User: How can an antibody grip a patch where exposed hydrophobic side chains lie among charged ones? The target is a Rieske (2Fe-2S) protein from Pseudomonas, possibly one domain of it.

Target sequence: MTGVQLNLCRLDEIPEGGAKALATVINGKQQPLVAMRRGEHVWLYRNCCPHFSVPLDYNPGEFCTYKNQLIMCAHHSAMFRFEDGLCVDGPCAGARLESVPCKIEGDALVMLECNAVIVKVG

Starting Fv: VH: QVQLQESGAELMKPGASVKLSCKTSGYTSPDYWMEWLKQRPGHGLEWVGEIYPEVDLAKYNEKFKGRATFTADTSSNMAYMQLSSLTTEDSAIYYCARREIGPSKPIQYWGQGTSVTVSS VL: DIVMTQSPSSLSVSAGEKVTLSCKSSQSLYEEDININFLAWYQQKPGQAPKLLIYGASNRHSGVPDRFTGSGSGTDFTLTISSVQAEDLAVYYCQNTLVRPRTFGAGTKLELK

The predicted pose of the binder on its target:
């Protein structure tokens, strides 16, 4: 079975120059995600700081961004680029957020690569 | 192959402002911070601050806060430091330098230095 | 600010001798989660800009001779030159690369007798 596409949210639910916390369930495990938006561009990542294994948002759903280009980790002032997840500042500089493939279909953000195995029971 | 070319020596009076420039040439990655450093004769190296040029994100040593201003023009590979309210203690060699983004990456490339002399 | 203390301030040795330069930080430069010490060493020859020697306390930069060895962890760091040569006459600086301001030590001047 090739990849399953998952509709995650409408594009207009992601703040311009900001981020939205998302979640999905794959194989029974919750997968916390974060989407970032600048204009018509959206980038989707796992919501996990690369080497502290904590989410970027301390208060759920509240993200700080800088000039619509960087997102800040609330726990450790690390700053990550929207377009490739590169940490440009902080002790984890050089590490990256884990990218999640996605596309925009119509007005929706769709996750492209889903590892969910649909167990068919009759 | 990366080279940093700094502007020429400056002779300044107390109270004035100076703007130093730094041009990067050679093969470069956009993933860097531009560093600014001060070296007075007999006093070693002092960190003035750094800038991430893509978004003009600048961080300053508190000793220079309000007097130093960093800017950059990525289209021309130029970085600038302006230092205002000069005193004789600002007489020094000023370096621009380049630090790649990475977990333990230090300053790798240094300009030749610009001498600034402040005298009454 | 992290204070970086280098000793000795100057050192006069004969060619071929082993020398050891000390750098101590007022706070730990060790990040346990990634097992990295955020400490760099630079060499500055007369009339020249500094050059990188060592990063991460112990990693030799490309092109640096094997006689230069960085060691230490936490707050105590050492640069060792196993057999000093004439071209090693310089001032050596350590730098905190962990936090801002990214402070330097005052330097150790190495001279040959």
């Amino acid at each position: 079975m090739t990849g399953v596409q998952l509709n995650l949210c409408r594009l207009d639910e992601i703040p311009e120059g900001g981020a939205k916390a998302l979640a999905t369930v794959i194989n029974g495990k919750q997968q916390p995600l974060v989407a970032m938006r600048r204009g018509e561009h959206v980038w989707l990542y796992r919501n996990c700081c690369p080497h502290f294994s904590v989410p970027l948002d301390y208060n759920p759903g509240e993200f700080c961004t800088y000039k619509n280009q960087l997102i800040m980790c609330a726990h450790h002032s690390a700053m990550f680029r929207f377009e490739d997840g590169l940490c440009v500042d902080g002790p984890c500089a050089g590490a990256r957020l884990e990218s999640v493939p996605c596309k925009i279909e119509g007005d929706a953000l769709v996750m492209l690569e889903c590892n969910a195995v649909i167990v068919k029971v009759g | 192959q990366v080279q940093l070319q700094e502007s020429g020596a400056e002779l300044m009076k107390p109270g004035a402002s100076v703007k130093l420039s730094c041009k990067t040439s050679g093969y470069t990655s956009p993933d860097y911070w531009m560093e600014w450093l001060k070296q007075r004769p007999g006093h070693g190296l002092e960190w003035v601050g750094e800038i991430y040029p893509e978004v003009d994100l600048a961080k300053y040593n508190e000793k220079f806060k309000g007097r130093a201003t960093f800017t950059a023009d990525t289209s021309s590979n130029m970085a600038y430091m302006q230092l205002s309210s000069l005193t004789t203690e600002d007489s020094a060699i000023y370096y621009c330098a380049r630090r790649e983004i990475g977990p333990s990456k230090p300053i790798q490339y240094w300009g030749q230095g610009t001498s600034v002399t402040v005298s009454s | 600010d992290i204070v970086m203390t280098q000793s000795p301030s100057s050192l006069s040795v004969s060619a071929g001798e082993k020398v050891t330069l000390s750098c101590k930080s007022s706070q730990s430069l060790y990040e346990e989660d990634i097992n990295i010490n955020f400490l760099a060493w630079y060499q500055q020859k007369p009339g020249q800009a500094p050059k990188l020697l060592i990063y991460g306390a112990s990693n030799r930069h490309s092109g640096v001779p094997d006689r230069f060895t960085g060691s230490g962890s936490g707050t105590d760091f050492t640069l060792t030159i196993s057999s000093v040569q004439a071209e090693d006459l310089a001032v050596y600086y350590c730098q905190n690369t962990l936090v801002r301001p990214r402070t330097f030590g005052a330097g150790t001047k190495l001279e040959l007798k």

Advisor: It has to cover the nonpolar surface while leaving the charges with partners or water. All structures and effects on binding here are a model's plausible guesses, not measurements. Numbering is sequential along each chain; binder residues carry VH or VL, and the others belong to the target.

Initially, VH W33, VH Y52 and VH I101 surround V88 on a target strand. VH D31 forms a salt bridge with R81, and VL R100 with D89. VH V55 and VH L57 meet Y66, while CDR-L1 covers loop residues H51, F52 and P91.

User: With that as the baseline, what does VH I101V do?

Advisor: This candidate is a far poorer predicted binder. The CDR-H3 isoleucine rests against V88 and A93, and with valine the complex cannot be placed reliably. The missing carbon may help fill that space.

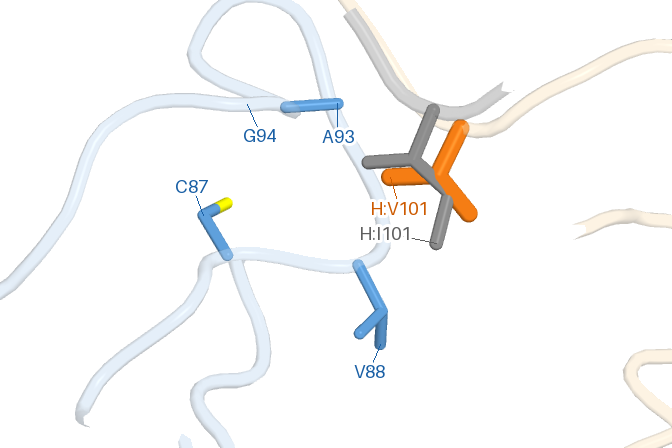
VH I101V near C87, V88, A93 and G94, with the old side chain gray, the new one orange and target residues blue. The close-ups each come from a single predicted structure, whose polar contacts are dashed; only those that persist from model to model count as bonds in the text.

User: And VL V99N?

Advisor: It is predicted to be neutral, so the baseline stays. Neither side chain at this CDR-L3 position makes lasting contact with the target.

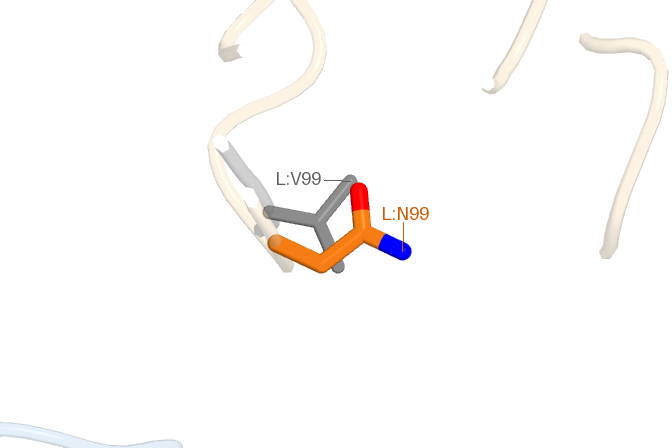
VL V99N, with no target residue close enough to draw.

User: What about VH W33R?

Advisor: It is computed to be highly unfavorable. The CDR-H1 tryptophan hydrogen-bonds to the V88 backbone and lies against D89. Arginine could in principle pair with D89, but it gives no dependable binding mode, suggesting that charge cannot replace the indole.

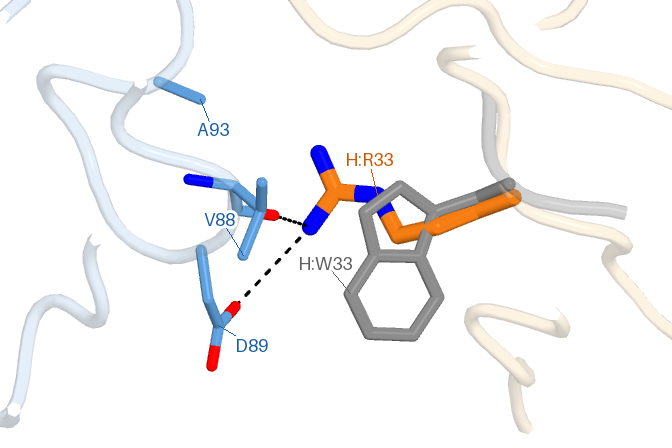
VH W33R near V88, D89 and A93.

User: How does VH P106G fare?

Advisor: It comes out ahead in the prediction and becomes the baseline. Neither residue holds a contact with the target, so contacts do not explain the gain. Glycine might let CDR-H3 settle more comfortably.

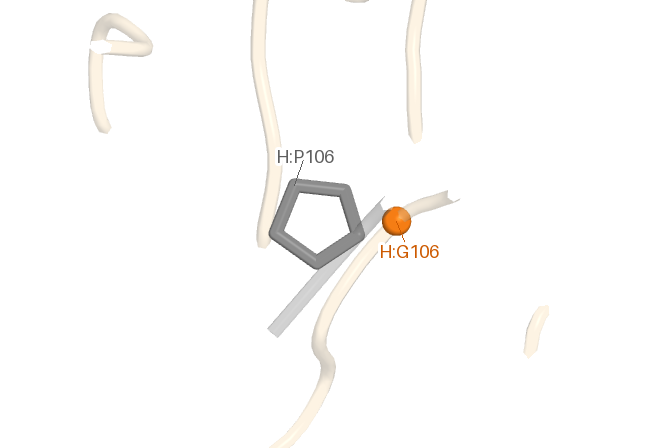
VH P106G, with no target residue within drawing range.

User: What about VH I101W, VH P103Y and VL E31Y together?

Advisor: They are expected to reduce affinity sharply. In the baseline, VH I101 meets V88 and A93, VH P103 grazes A93, and VL E31 touches P91. The three aromatics leave no reliable arrangement, perhaps through crowding, though none can be blamed individually.

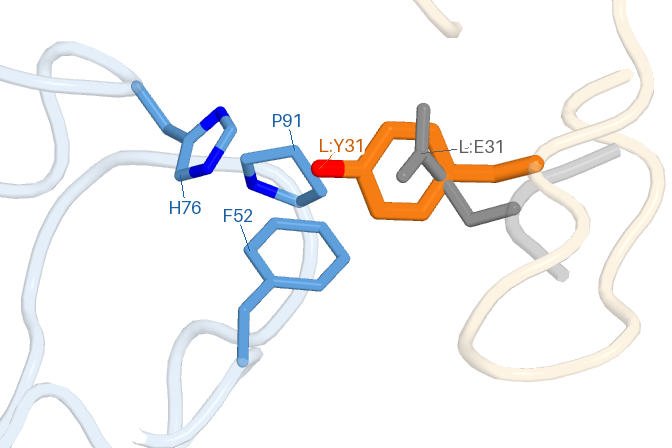
VL E31Y near F52, H76 and P91.

User: And VH D56Y with VL I34W and VL R100W?

Advisor: This candidate falls far behind in the prediction. VH Y56 hydrogen-bonds to Y66 through backbone, where aspartate only skimmed Y66 and K67. VL W34 keeps the H51 contact and adds P50, C92 and A95, while VL E31 gains a hydrogen bond to H51. However, VL W100 lies against D89 without the former salt bridge. Covering that charge without a partner may outweigh the gains.

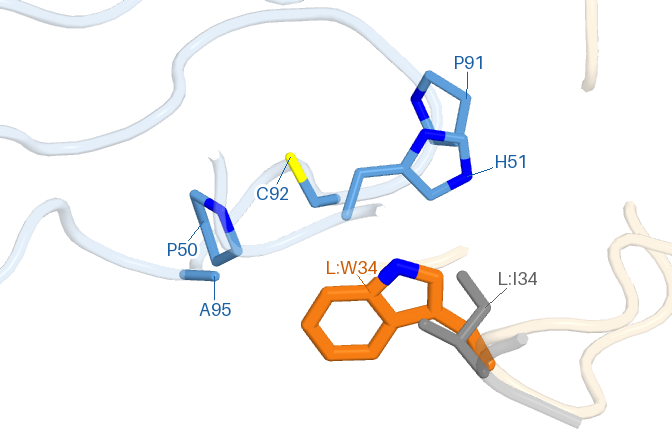
VL I34W near P50, H51, P91, C92 and A95.

User: What happens with VH W33F, VH P103V and VL F38W?

Advisor: The set is predicted to be strongly deleterious. VH F33 touches V88 and D89 but lacks the indole NH for the backbone hydrogen bond. VH V103 loses proline's faint A93 contact, and VL W38 only brushes P91, where phenylalanine sat closely. Other contacts with L86, A93 and H51 go, although VL E31 hydrogen-bonds to H51. The cost may be shared.

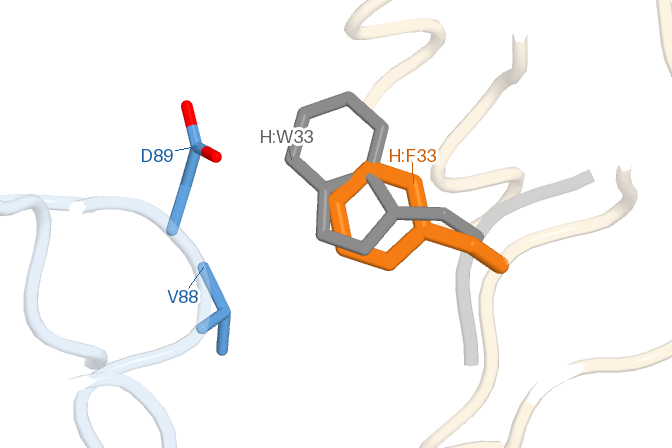
VH W33F beside V88 and D89.

User: What does VH I101V do now that VH G106 is present?

Advisor: It is again a poorer predicted binder, though by less than before. Valine still reaches V88 and A93, so the contacts offer no clear cause; it may fit less snugly.

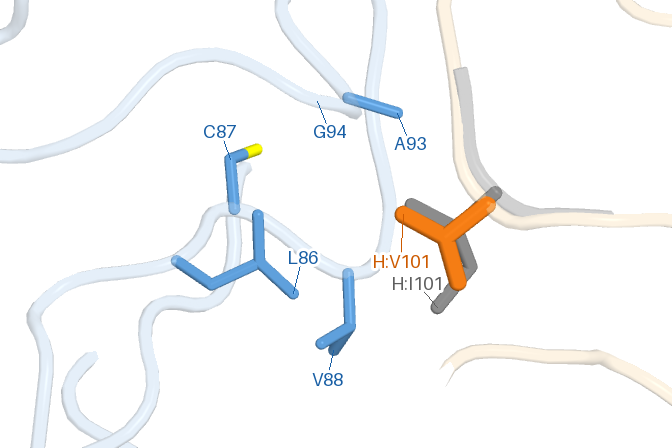
VH I101V near L86, C87, V88, A93 and G94.

User: How about VH W33F, VH V55H and VL F38V?

Advisor: Together they are computed to be very unfavorable. VH F33 touches only V88, without the hydrogen bond, and VL V38 loses P91. In CDR-H2, VH H55 trades valine's Y66 contact and backbone bond to K67 for hydrogen bonds to Q69 and E83 and contact with L70 and R81. New salt bridges join VH D56 to K67 and VH K59 to D89, but these polar gains apparently cannot cover the losses.

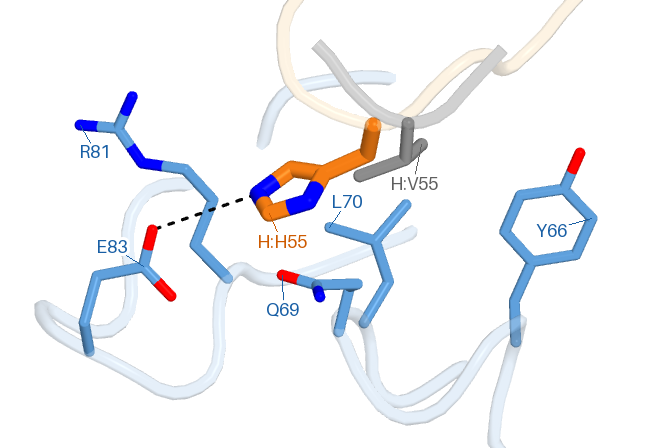
VH V55H near Y66, Q69, L70, R81 and E83.

User: And VH V55A, VH I101S and VH G102A?

Advisor: That makes a much poorer predicted binder. VH A55 meets Q69 and L70 but gives up Y66 and K67. VH S101 retains only V88, while VH A102 presses against A93, which glycine merely grazed. VH D56 gains a salt bridge to K67, but VH D31 loses its own to R81, and VH E54 approaches the like-charged E83. Thinner packing and repulsion could both contribute.

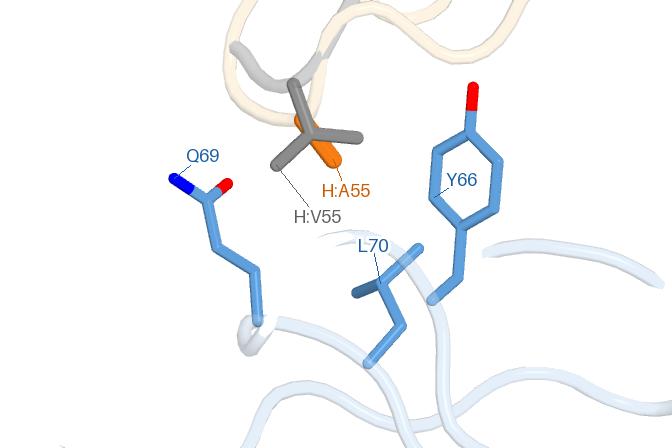
VH V55A near Y66, Q69 and L70.

User: What about VH G102Y alone?

Advisor: This mutation is expected to reduce affinity. Tyrosine makes fuller contact with A93 and G94, but VH I101 leaves V88 and A93 for G94, and VH D31 loses L86. The ring seems to displace a more useful neighbor.

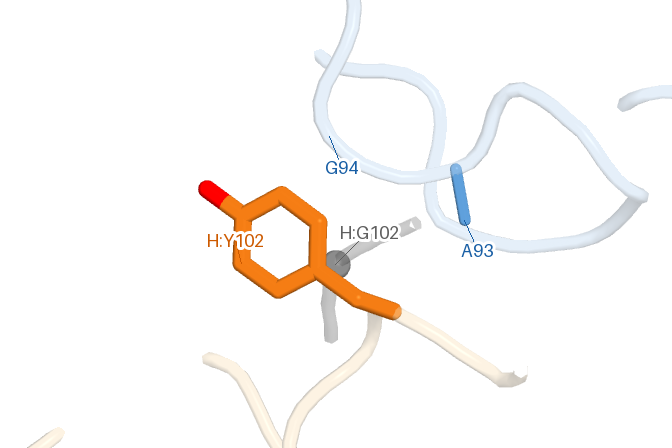
VH G102Y beside A93 and G94.

User: And VH I101D?

Advisor: It is predicted to be severely deleterious. Aspartate abandons V88 and A93, plausibly because a carboxylate is costly to desolvate against nonpolar groups. The VH D31 salt bridge to R81 and the VH V55 backbone bond to K67 also disappear.

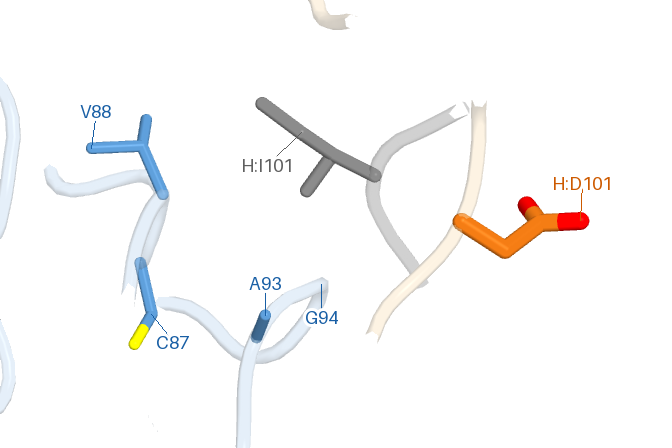
VH I101D near C87, V88, A93 and G94.

User: What does VH L57P do?

Advisor: It comes out far behind in the prediction. Leucine covers Y66 and M79, whereas the proline candidate has no trustworthy placement. Proline shortens the side chain's reach and may distort CDR-H2.

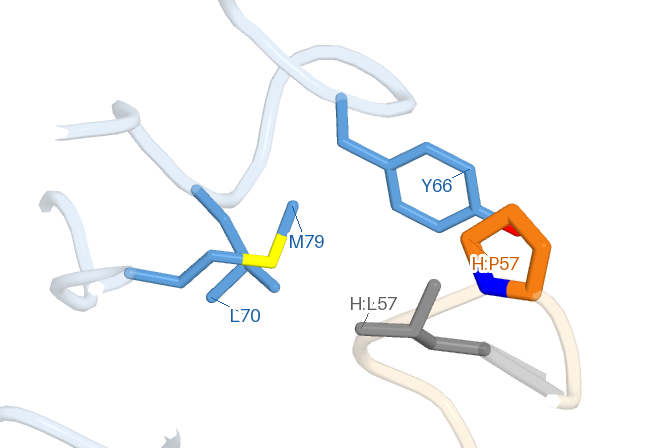
VH L57P, laid onto the baseline pose, near Y66, L70 and M79.

User: How do VH Y52F, VH L57T and VH G102S fare?

Advisor: They are computed to be strongly unfavorable, and the antibody shifts on the target. VH F52 skims C48 and S53, where tyrosine hydrogen-bonded to R81 and touched V88. VH T57 exchanges Y66 and M79 for a hydrogen bond to R46, and VH S102 bonds to the A93 backbone. Losing two CDR-H2 anchors may explain the shift.

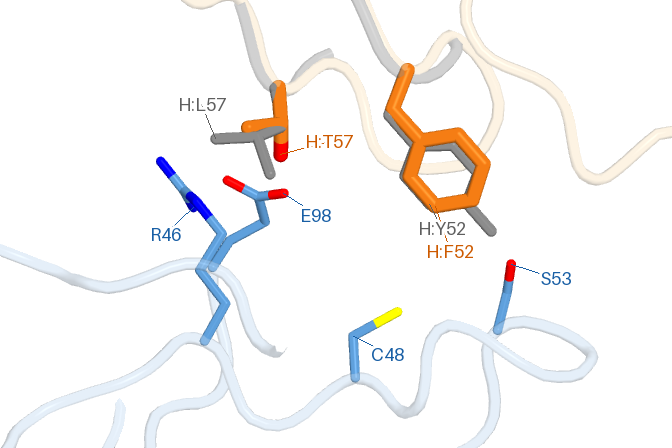
VH L57T and VH Y52F near R46, C48, S53 and E98, with the old binder laid onto the new pose.

User: What about VH D31W, VH I101L and VH G102E?

Advisor: This candidate is a better predicted binder and becomes the baseline. VH W31 lies against R81 and L86, giving up aspartate's salt bridge. R81 pairs with VH E54 instead and loses its hydrogen bond to VH Y52. VH L101 covers L86 and V88 rather than V88 and A93, and VH E102 just brushes A93. Better hydrophobic coverage with R81 still paired is a plausible reason, but no single mutation can be credited.

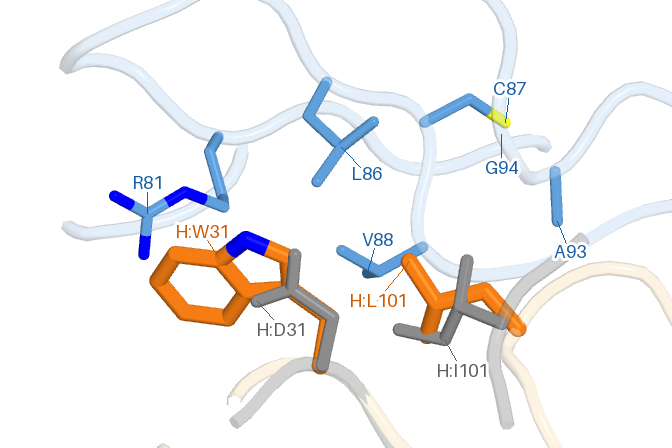
VH I101L and VH D31W near R81, L86, C87, V88, A93 and G94.

User: Which design is best overall?

Advisor: The one carrying VH D31W, VH I101L, VH G102E and VH P106G. It is a far better predicted binder than the start, with a confidently modelled interface.

Final Fv: VH: QVQLQESGAELMKPGASVKLSCKTSGYTSPWYWMEWLKQRPGHGLEWVGEIYPEVDLAKYNEKFKGRATFTADTSSNMAYMQLSSLTTEDSAIYYCARRELEPSKGIQYWGQGTSVTVSS VL: DIVMTQSPSSLSVSAGEKVTLSCKSSQSLYEEDININFLAWYQQKPGQAPKLLIYGASNRHSGVPDRFTGSGSGTDFTLTISSVQAEDLAVYYCQNTLVRPRTFGAGTKLELK

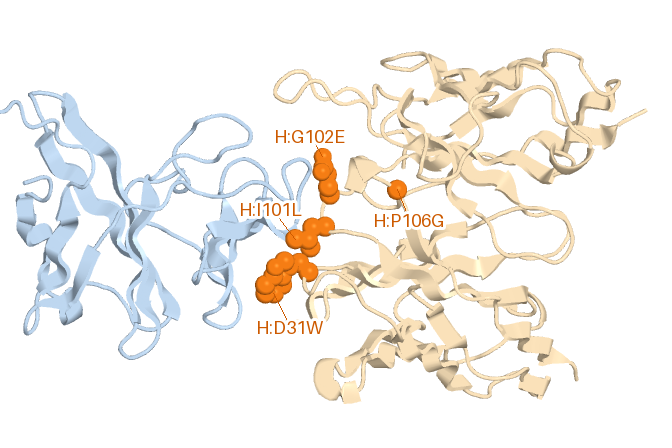
The final complex, with the target pale blue, the binder pale orange and side chains that differ from the start as orange spheres.

User: So what does this target want from a binder?

Advisor: The predictions favor nonpolar cover over L86 and V88: leucine or isoleucine at VH 101, VH Y52, and VH W33 with its backbone hydrogen bond. VH W31 extends that cover, though it appears only in combination. VH V55 and VH L57 supply aliphatic contact with Y66, while VL I34, VL F38 and VL L98 surround P91. The flanking charges stay paired, R81 with VH E54 and D89 with VL R100. Away from the contacts, glycine is favored over proline at VH 106.

Single mutations argue against valine or aspartate at VH 101, arginine at VH 33, proline at VH 57 and tyrosine at VH 102. The combinations suggest avoiding extra bulk or polar contacts that come at the expense of the central packing or leave D89 unpaired.